Engineer: The target is an IS110 family transposase from Gluconobacter, possibly just one domain of it: MSAQTVIGIDVSRDWLDGFCLPEKQRFRFQNSPDGHARLLETLQSMPDDLKVGFEATGGQEWELWRVLIRKGINAVQFPPAQIKAFAFSMGKRAKTDQIDAELIARFMVVRPEA

The starting design is a 65-residue minibinder: SILKEILAELFPEHPNLNAAYARSIKRHQEAGASEKAIEAAEDRYRRMFEKLIAAINRVDDLINQ

Predicted complex (target, then binder):
């Protein structure tokens, strides 16, 4: 059985920065309708059971999430406090005070249901 | 910390708003709902998430002041 593919996405005003596990691949798309469409094309080449996750920051991520859910992608958002608590427990594995795509992806791997 | 304990209680293992939103949109699509009906469902879930995130941020601020 292959490991489940998870993708953490760091959503900012202008960018979607992704980190994929277990492949350890990175990508960047614009946080725009065109960038969302290109992200969807990339995701369509991936296993059907993939999970996508990002931080719930109160706005910049909403359109991405809406698009992903409408396309049937397993996309979830997480409260920043949960990701920060995970980062603290990991010590030097995560860059302190900053949530990035890799941290989100690794957080998703250790959670059985997110 | 007290914040971590509070947040764990607010987001129990089972089921969360993420899953409810996805199921709701899928059900609307399967029922052939209009674009307007789907947008209305999305707007309802957006407001719920906004309120939840705001509440979590307020608790976080209060504990860390």
């Amino acid at each position: 059985m292959s490991a489940q593919t998870v993708i953490g996405i760091d959503v900012s005003r202008d960018w979607l920065d992704g980190f994929c596990l277990p492949e350890k691949q990175r990508f960047r798309f614009q946080n725009s309708p065109d960038g969302h469409a290109r992200l969807l094309e990339t995701l369509q080449s991936m296993p059907d059971d993939l999970k996508v996750g990002f931080e719930a920051t109160g706005g910049q991520e909403w359109e991405l999430w809406r698009v992903l859910i409408r396309k049937g992608i397993n996309a979830v958002q997480f409260p920043p406090a949960q990701i920060k608590a995970f980062a603290f427990s990991m010590g030097k594995r995560a860059k302190t005070d900053q949530i990035d795509a890799e941290l989100i992806a690794r957080f998703m791997v250790v959670r059985p249901e997110a | 910390s007290i914040l971590k304990e509070i947040l764990a209680e607010l987001f129990p293992e089972h089921p969360n708003l993420n899953a409810a939103y996805a199921r709701s949109i899928k059900r609307h699509q399967e029922a052939g709902a209009s674009e307007k009906a789907i947008e209305a469902a999305e707007d309802r879930y957006r407001r719920m998430f906004e309120k939840l995130i705001a509440a979590i941020n307020r608790v976080d601020d209060l504990i860390n002041q």

Where does it sit?

Analyst: Its two helices cover a target patch running from W62, W65 and I69 to V76 through Q82, with R66 and R70 alongside. All structures and binding outcomes here are computed, not measured.

Engineer: Binder F11 grazes target Q82, while binder N18 rests on target V76 and hydrogen-bonds to the Q77 backbone. Would F11Y with N18V mature affinity?

Analyst: Yes, predicted affinity rises greatly, and this mutant becomes the parent sequence. Y11 packs against target Q82, and V18 against W65 and V76. Binder H14 gains a hydrogen bond to target Q77, and binder F49 reaches target W62. Valine plausibly suits its nonpolar neighbors, but neither replacement can take sole credit.

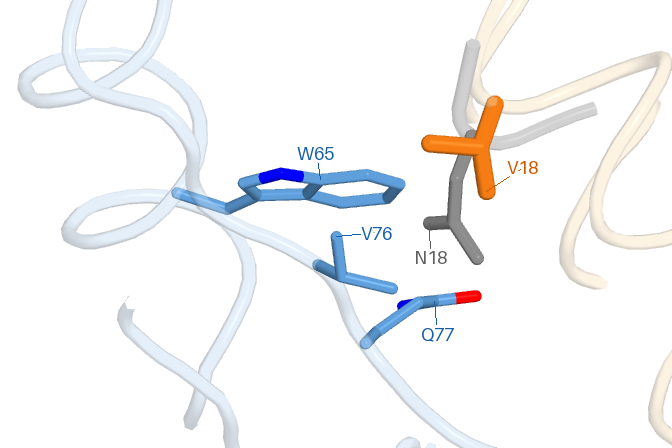
N18V beside target W65, V76 and Q77, with the old side chain gray, the new one orange and target residues blue. Dashes in these pictures mark polar contacts in a single prediction; the text follows the consensus of the predictions, so the two can differ.

Engineer: Binder I25 touches target I69 and R70, and binder E42 forms salt bridges with target R66 and R70. Is I25L with E42G tighter or looser than the parent sequence?

Analyst: Much looser, by prediction, and no reliable pose emerges. Glycine removes the charge and may weaken the helix, though the leucine could also contribute.

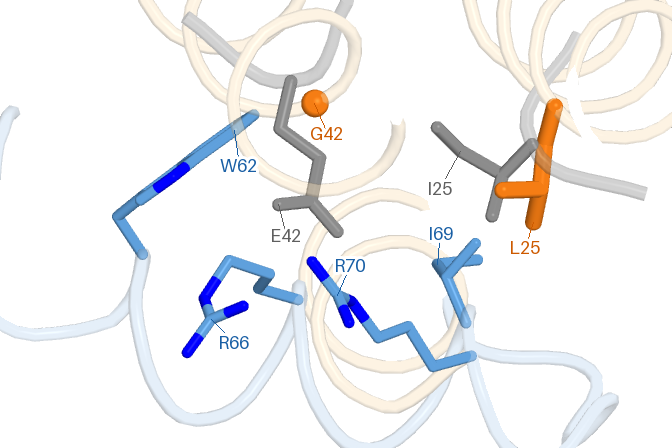
E42G and I25L laid onto the earlier design's pose, near target W62, R66, I69 and R70.

Engineer: Can I order E42D, shortening that partner of target R66 and R70, without losing binding?

Analyst: No, predicted binding drops sharply. D42 keeps the salt bridges, but binder V18 loses target V76, binder I53 trades target P79 for T57, and binder Y11 picks up P79. Perhaps the shorter acid reaches the arginines only by shifting the binder.

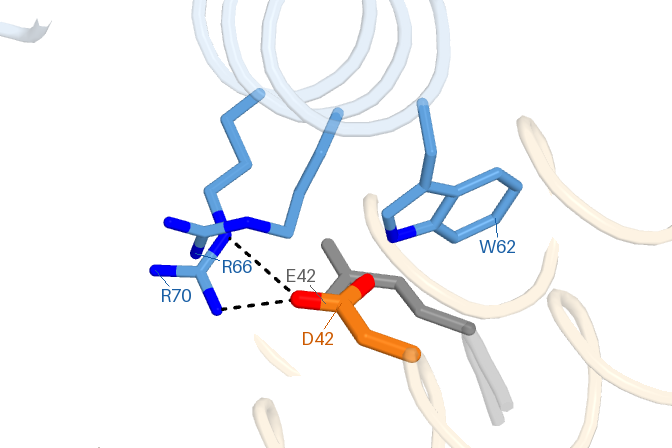
E42D with target W62, R66 and R70.

Engineer: Binder I38 leans on target R70, and binder E50 has no lasting contact. Would I38A with E50R be affinity-maturing?

Analyst: No, computed affinity erodes badly, and the binder's placement is uncertain. Alanine may withdraw support from target R70, but the two effects cannot be separated.

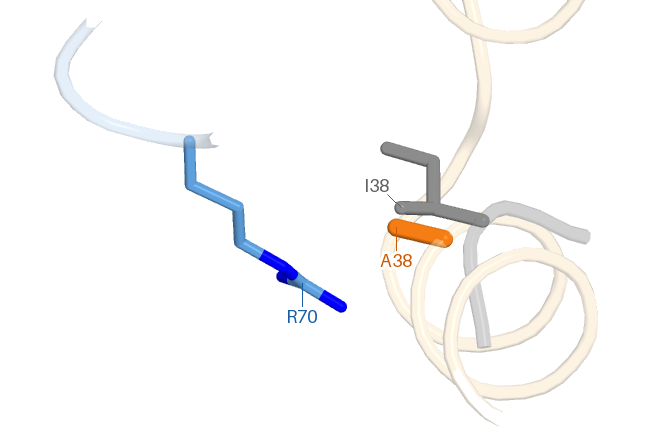
I38A laid onto the earlier design's pose, beside target R70.

Engineer: Is E50I alone, at that unengaged position, tighter or looser?

Analyst: Neither; predicted affinity roughly matches the parent sequence. Isoleucine finds no steady partner either, which probably explains it.

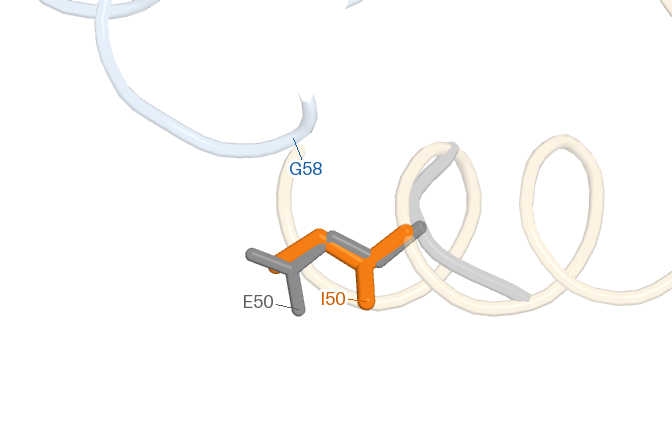
E50I near target G58.

Engineer: Is E42Q safe to order, with an amide replacing the acid that pairs with target R66 and R70?

Analyst: No, binding is expected to fall steeply, with no dependable pose. Glutamine has glutamate's length without its charge, and aspartate the reverse, so this position appears to need both.

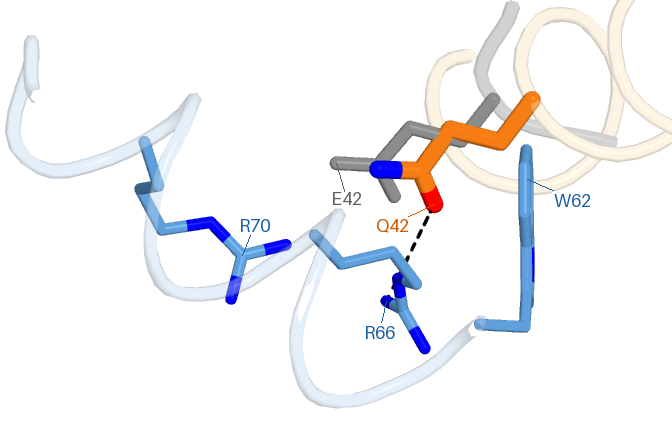
E42Q with target W62, R66 and R70.

Engineer: Binder R46 lies against target W62. Would R46V mature affinity?

Analyst: No, it erodes modelled affinity. V46 still touches that tryptophan, so the contacts do not explain the loss. Valine's poorer fit in helices is one possibility.

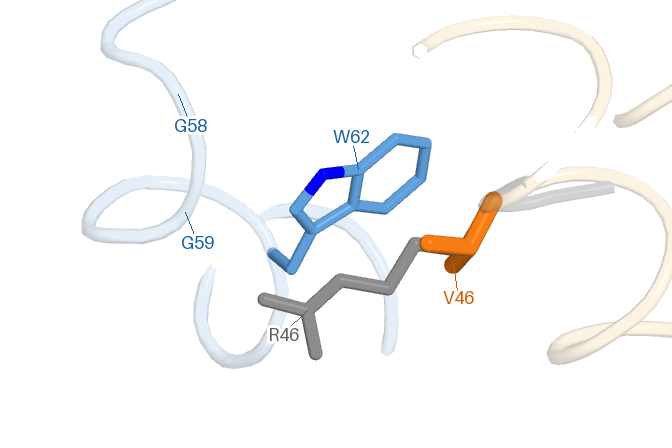
R46V with target G58, G59 and W62.

Engineer: Is the mutant tighter or looser with E42D, facing the target arginines, plus E50R, where the glutamate holds nothing?

Analyst: Far looser, as computed. D42 retains its salt bridges, and R50 hydrogen-bonds to the backbone of target G58. Binder Y11 and I53 gain target P79 and T57 respectively, while binder V18 again loses target V76. This resembles E42D alone, so the added bond apparently cannot compensate.

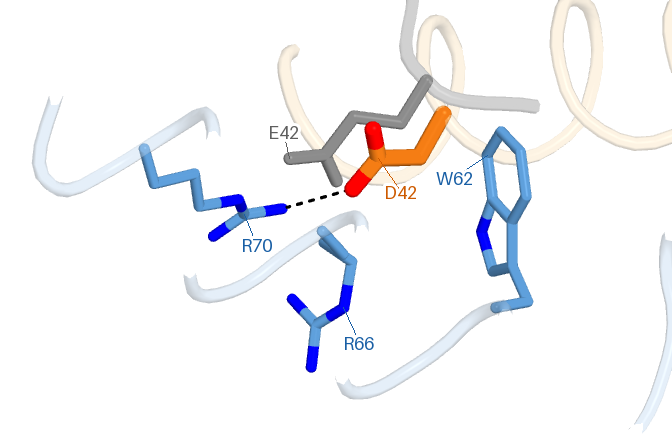
E42D among target W62, R66 and R70.

Engineer: Binder N57 only brushes target P80 and A81. Can I order N57L with E42Q, at the salt-bridging position, without worry?

Analyst: No, expect a large loss of binding. There is no trustworthy pose, as with E42Q alone, so this says little about N57L.

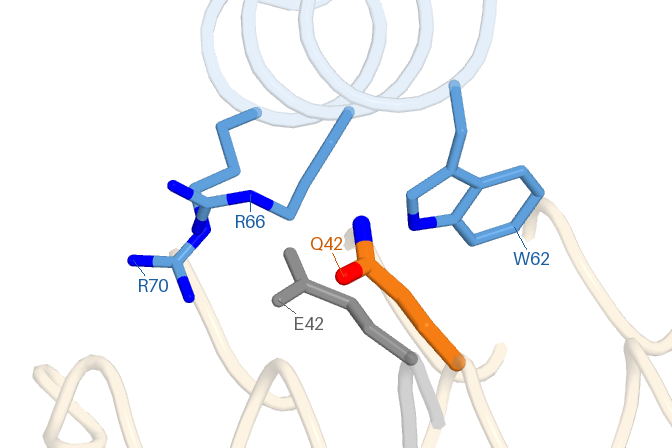
E42Q laid onto the earlier design's pose, near target W62, R66 and R70.

Engineer: Binder A22 just reaches target I69, and binder F49 sits against target W62 and W65. Would A22K with F49I count as maturation?

Analyst: No, predicted affinity declines. K22 meets target I69 and hydrogen-bonds to the A75 backbone, but I49 merely skims target W65 and Q77. Binder Y11 gains target P79, while binder V18 and I25 lose target V76 and R70 respectively. Lost aromatic packing is a plausible cause, though neither replacement is isolated.

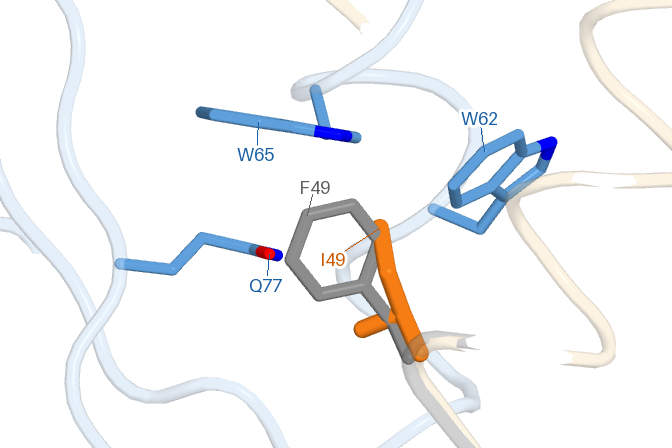
F49I with target W62, W65 and Q77.

Engineer: Binder Y21 nestles against target W62, W65 and I69. Does Y21F bind more tightly or more loosely?

Analyst: Much more loosely, in the prediction. The ring keeps those neighbors, but binder H14 loses its hydrogen bond to target Q77, and binder F49 leaves target W62. The hydroxyl seems to matter, although its own contacts do not show why.

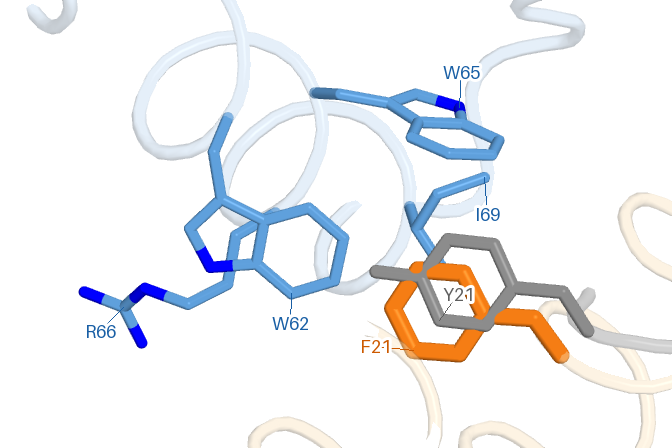
Y21F with target W62, W65, R66 and I69.

Engineer: Binder P15 makes no consistent target contact. Can I order P15S without losing binding?

Analyst: Yes, binding is predicted to improve, and this becomes the parent sequence. S15 has no stable contact either, but binder Y11 gains packing with target P79 and a hydrogen bond to the Q82 backbone, and binder H14 meets target F78. Removing the rigid proline may let these neighbors settle.

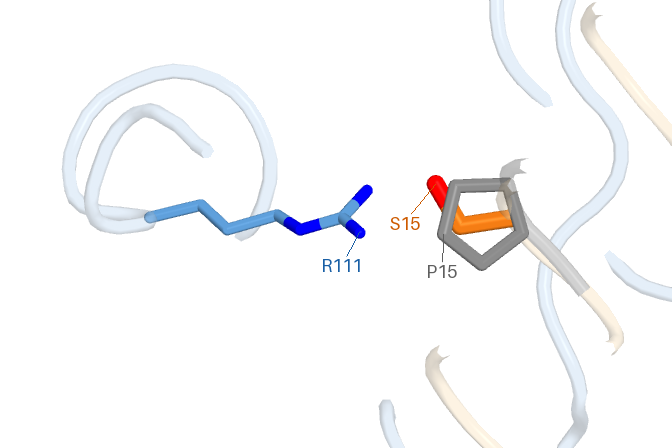
P15S with target R111.

Engineer: Binder E35 forms a salt bridge with target R70. Would E35D mature affinity?

Analyst: No, computed affinity stays about flat. D35 hardly reaches the arginine, suggesting this bridge is dispensable. The parent sequence stays.

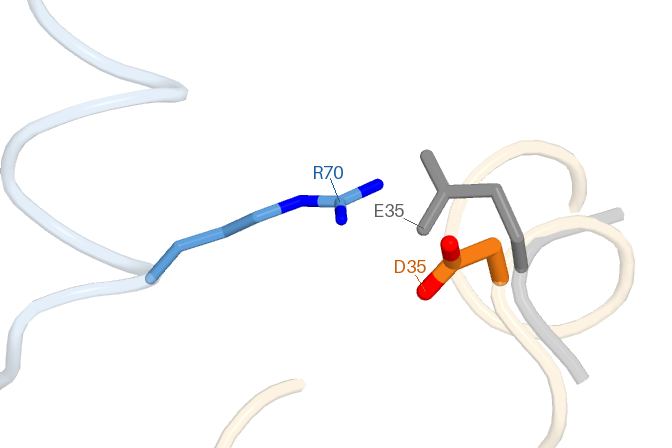
E35D beside target R70.

Engineer: Binder E39 has only a glancing contact with target R70. Is E39Q tighter or looser?

Analyst: Neither; modelled affinity is about level, so it is not kept. Q39 remains marginal, so its charge probably matters little. A salt bridge appears between binder D60 and target K84, without evident benefit.

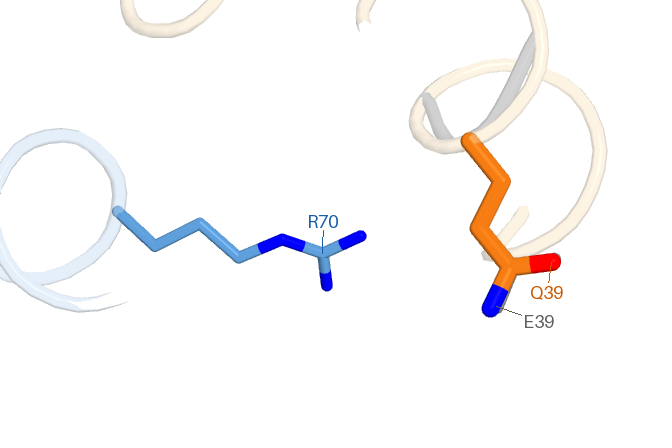
E39Q beside target R70.

Engineer: Binder I53 contacts target A56, Q77 and P79. Can I safely order I53L?

Analyst: Yes, predicted binding holds steady, though the parent sequence keeps isoleucine. L53 retains target A56 and P79 while losing Q77, so a similar aliphatic side chain seems sufficient.

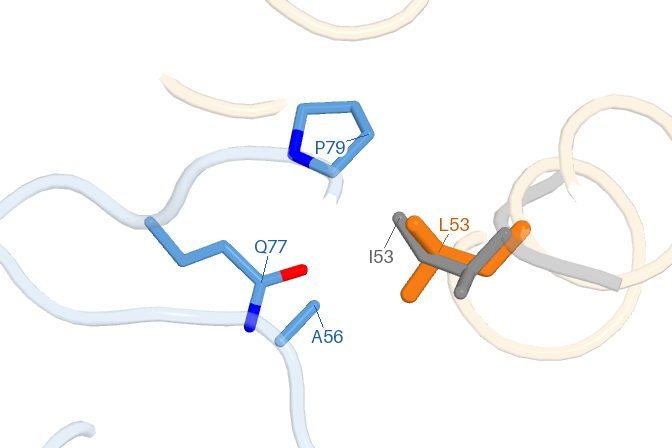
I53L with target A56, Q77 and P79.

Engineer: Would I25F, where the isoleucine meets target I69 and R70, be an affinity-maturing replacement?

Analyst: No, expected affinity falls. F25 keeps those partners, but binder Q29 loses its hydrogen bond to the backbone of target R70. The larger ring may hold that end of the helix away.

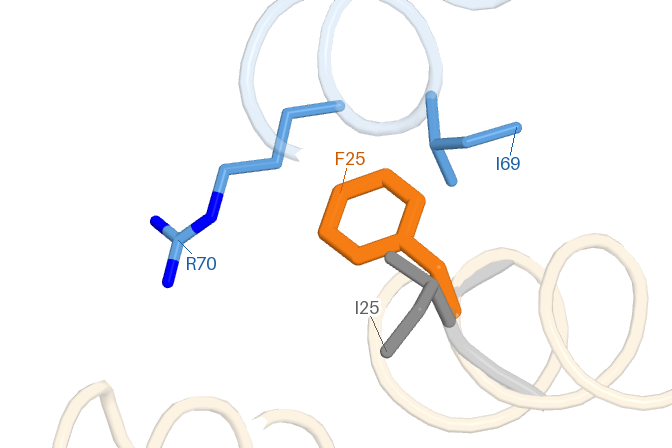
I25F with target I69 and R70.

Engineer: Binder Y11 packs against target P79 and Q82 and bonds to the Q82 backbone. Is Y11I tighter or looser?

Analyst: Neither; predicted affinity is close to that of the parent sequence. I11 keeps the packing without the hydrogen bond, suggesting that packing is enough here.

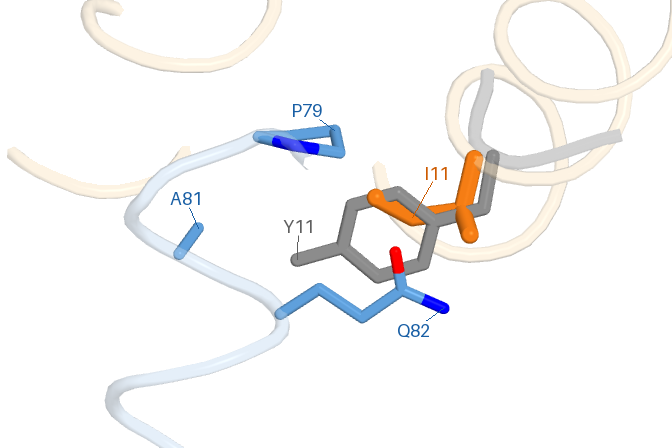
Y11I with target P79, A81 and Q82.

Engineer: Which design comes out best overall?

Analyst: The one carrying F11Y, P15S and N18V, with a confidently modelled interface and far better predicted binding than the start: SILKEILAELYPEHSNLVAAYARSIKRHQEAGASEKAIEAAEDRYRRMFEKLIAAINRVDDLINQ

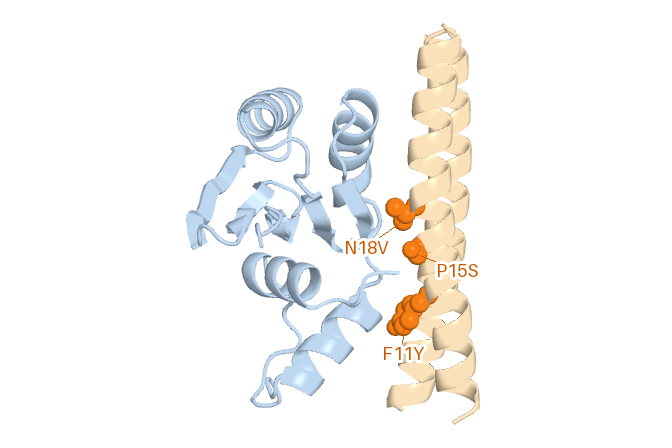
The final complex, with the target pale blue, the binder pale orange and side chains that differ from the start as orange spheres.

Engineer: What does this target want from a binder?

Analyst: The predictions favor glutamate at binder position 42, with both the charge and the reach for target R66 and R70, and tyrosine at 21 against target W62, W65 and I69. Around these, they prefer arginine to valine at 46, isoleucine to phenylalanine at 25, and serine to proline at 15. Binder V18 and F49 also appear to suit the tryptophan patch, though that evidence comes from paired replacements.

Near target P79, they accept tyrosine or isoleucine at binder position 11, and isoleucine or leucine at 53. Binder positions 35, 39 and 50 tolerate the single replacements tried. What they disfavor most clearly is shortening or neutralizing binder E42, or removing the hydroxyl of binder Y21, however conservative those replacements look.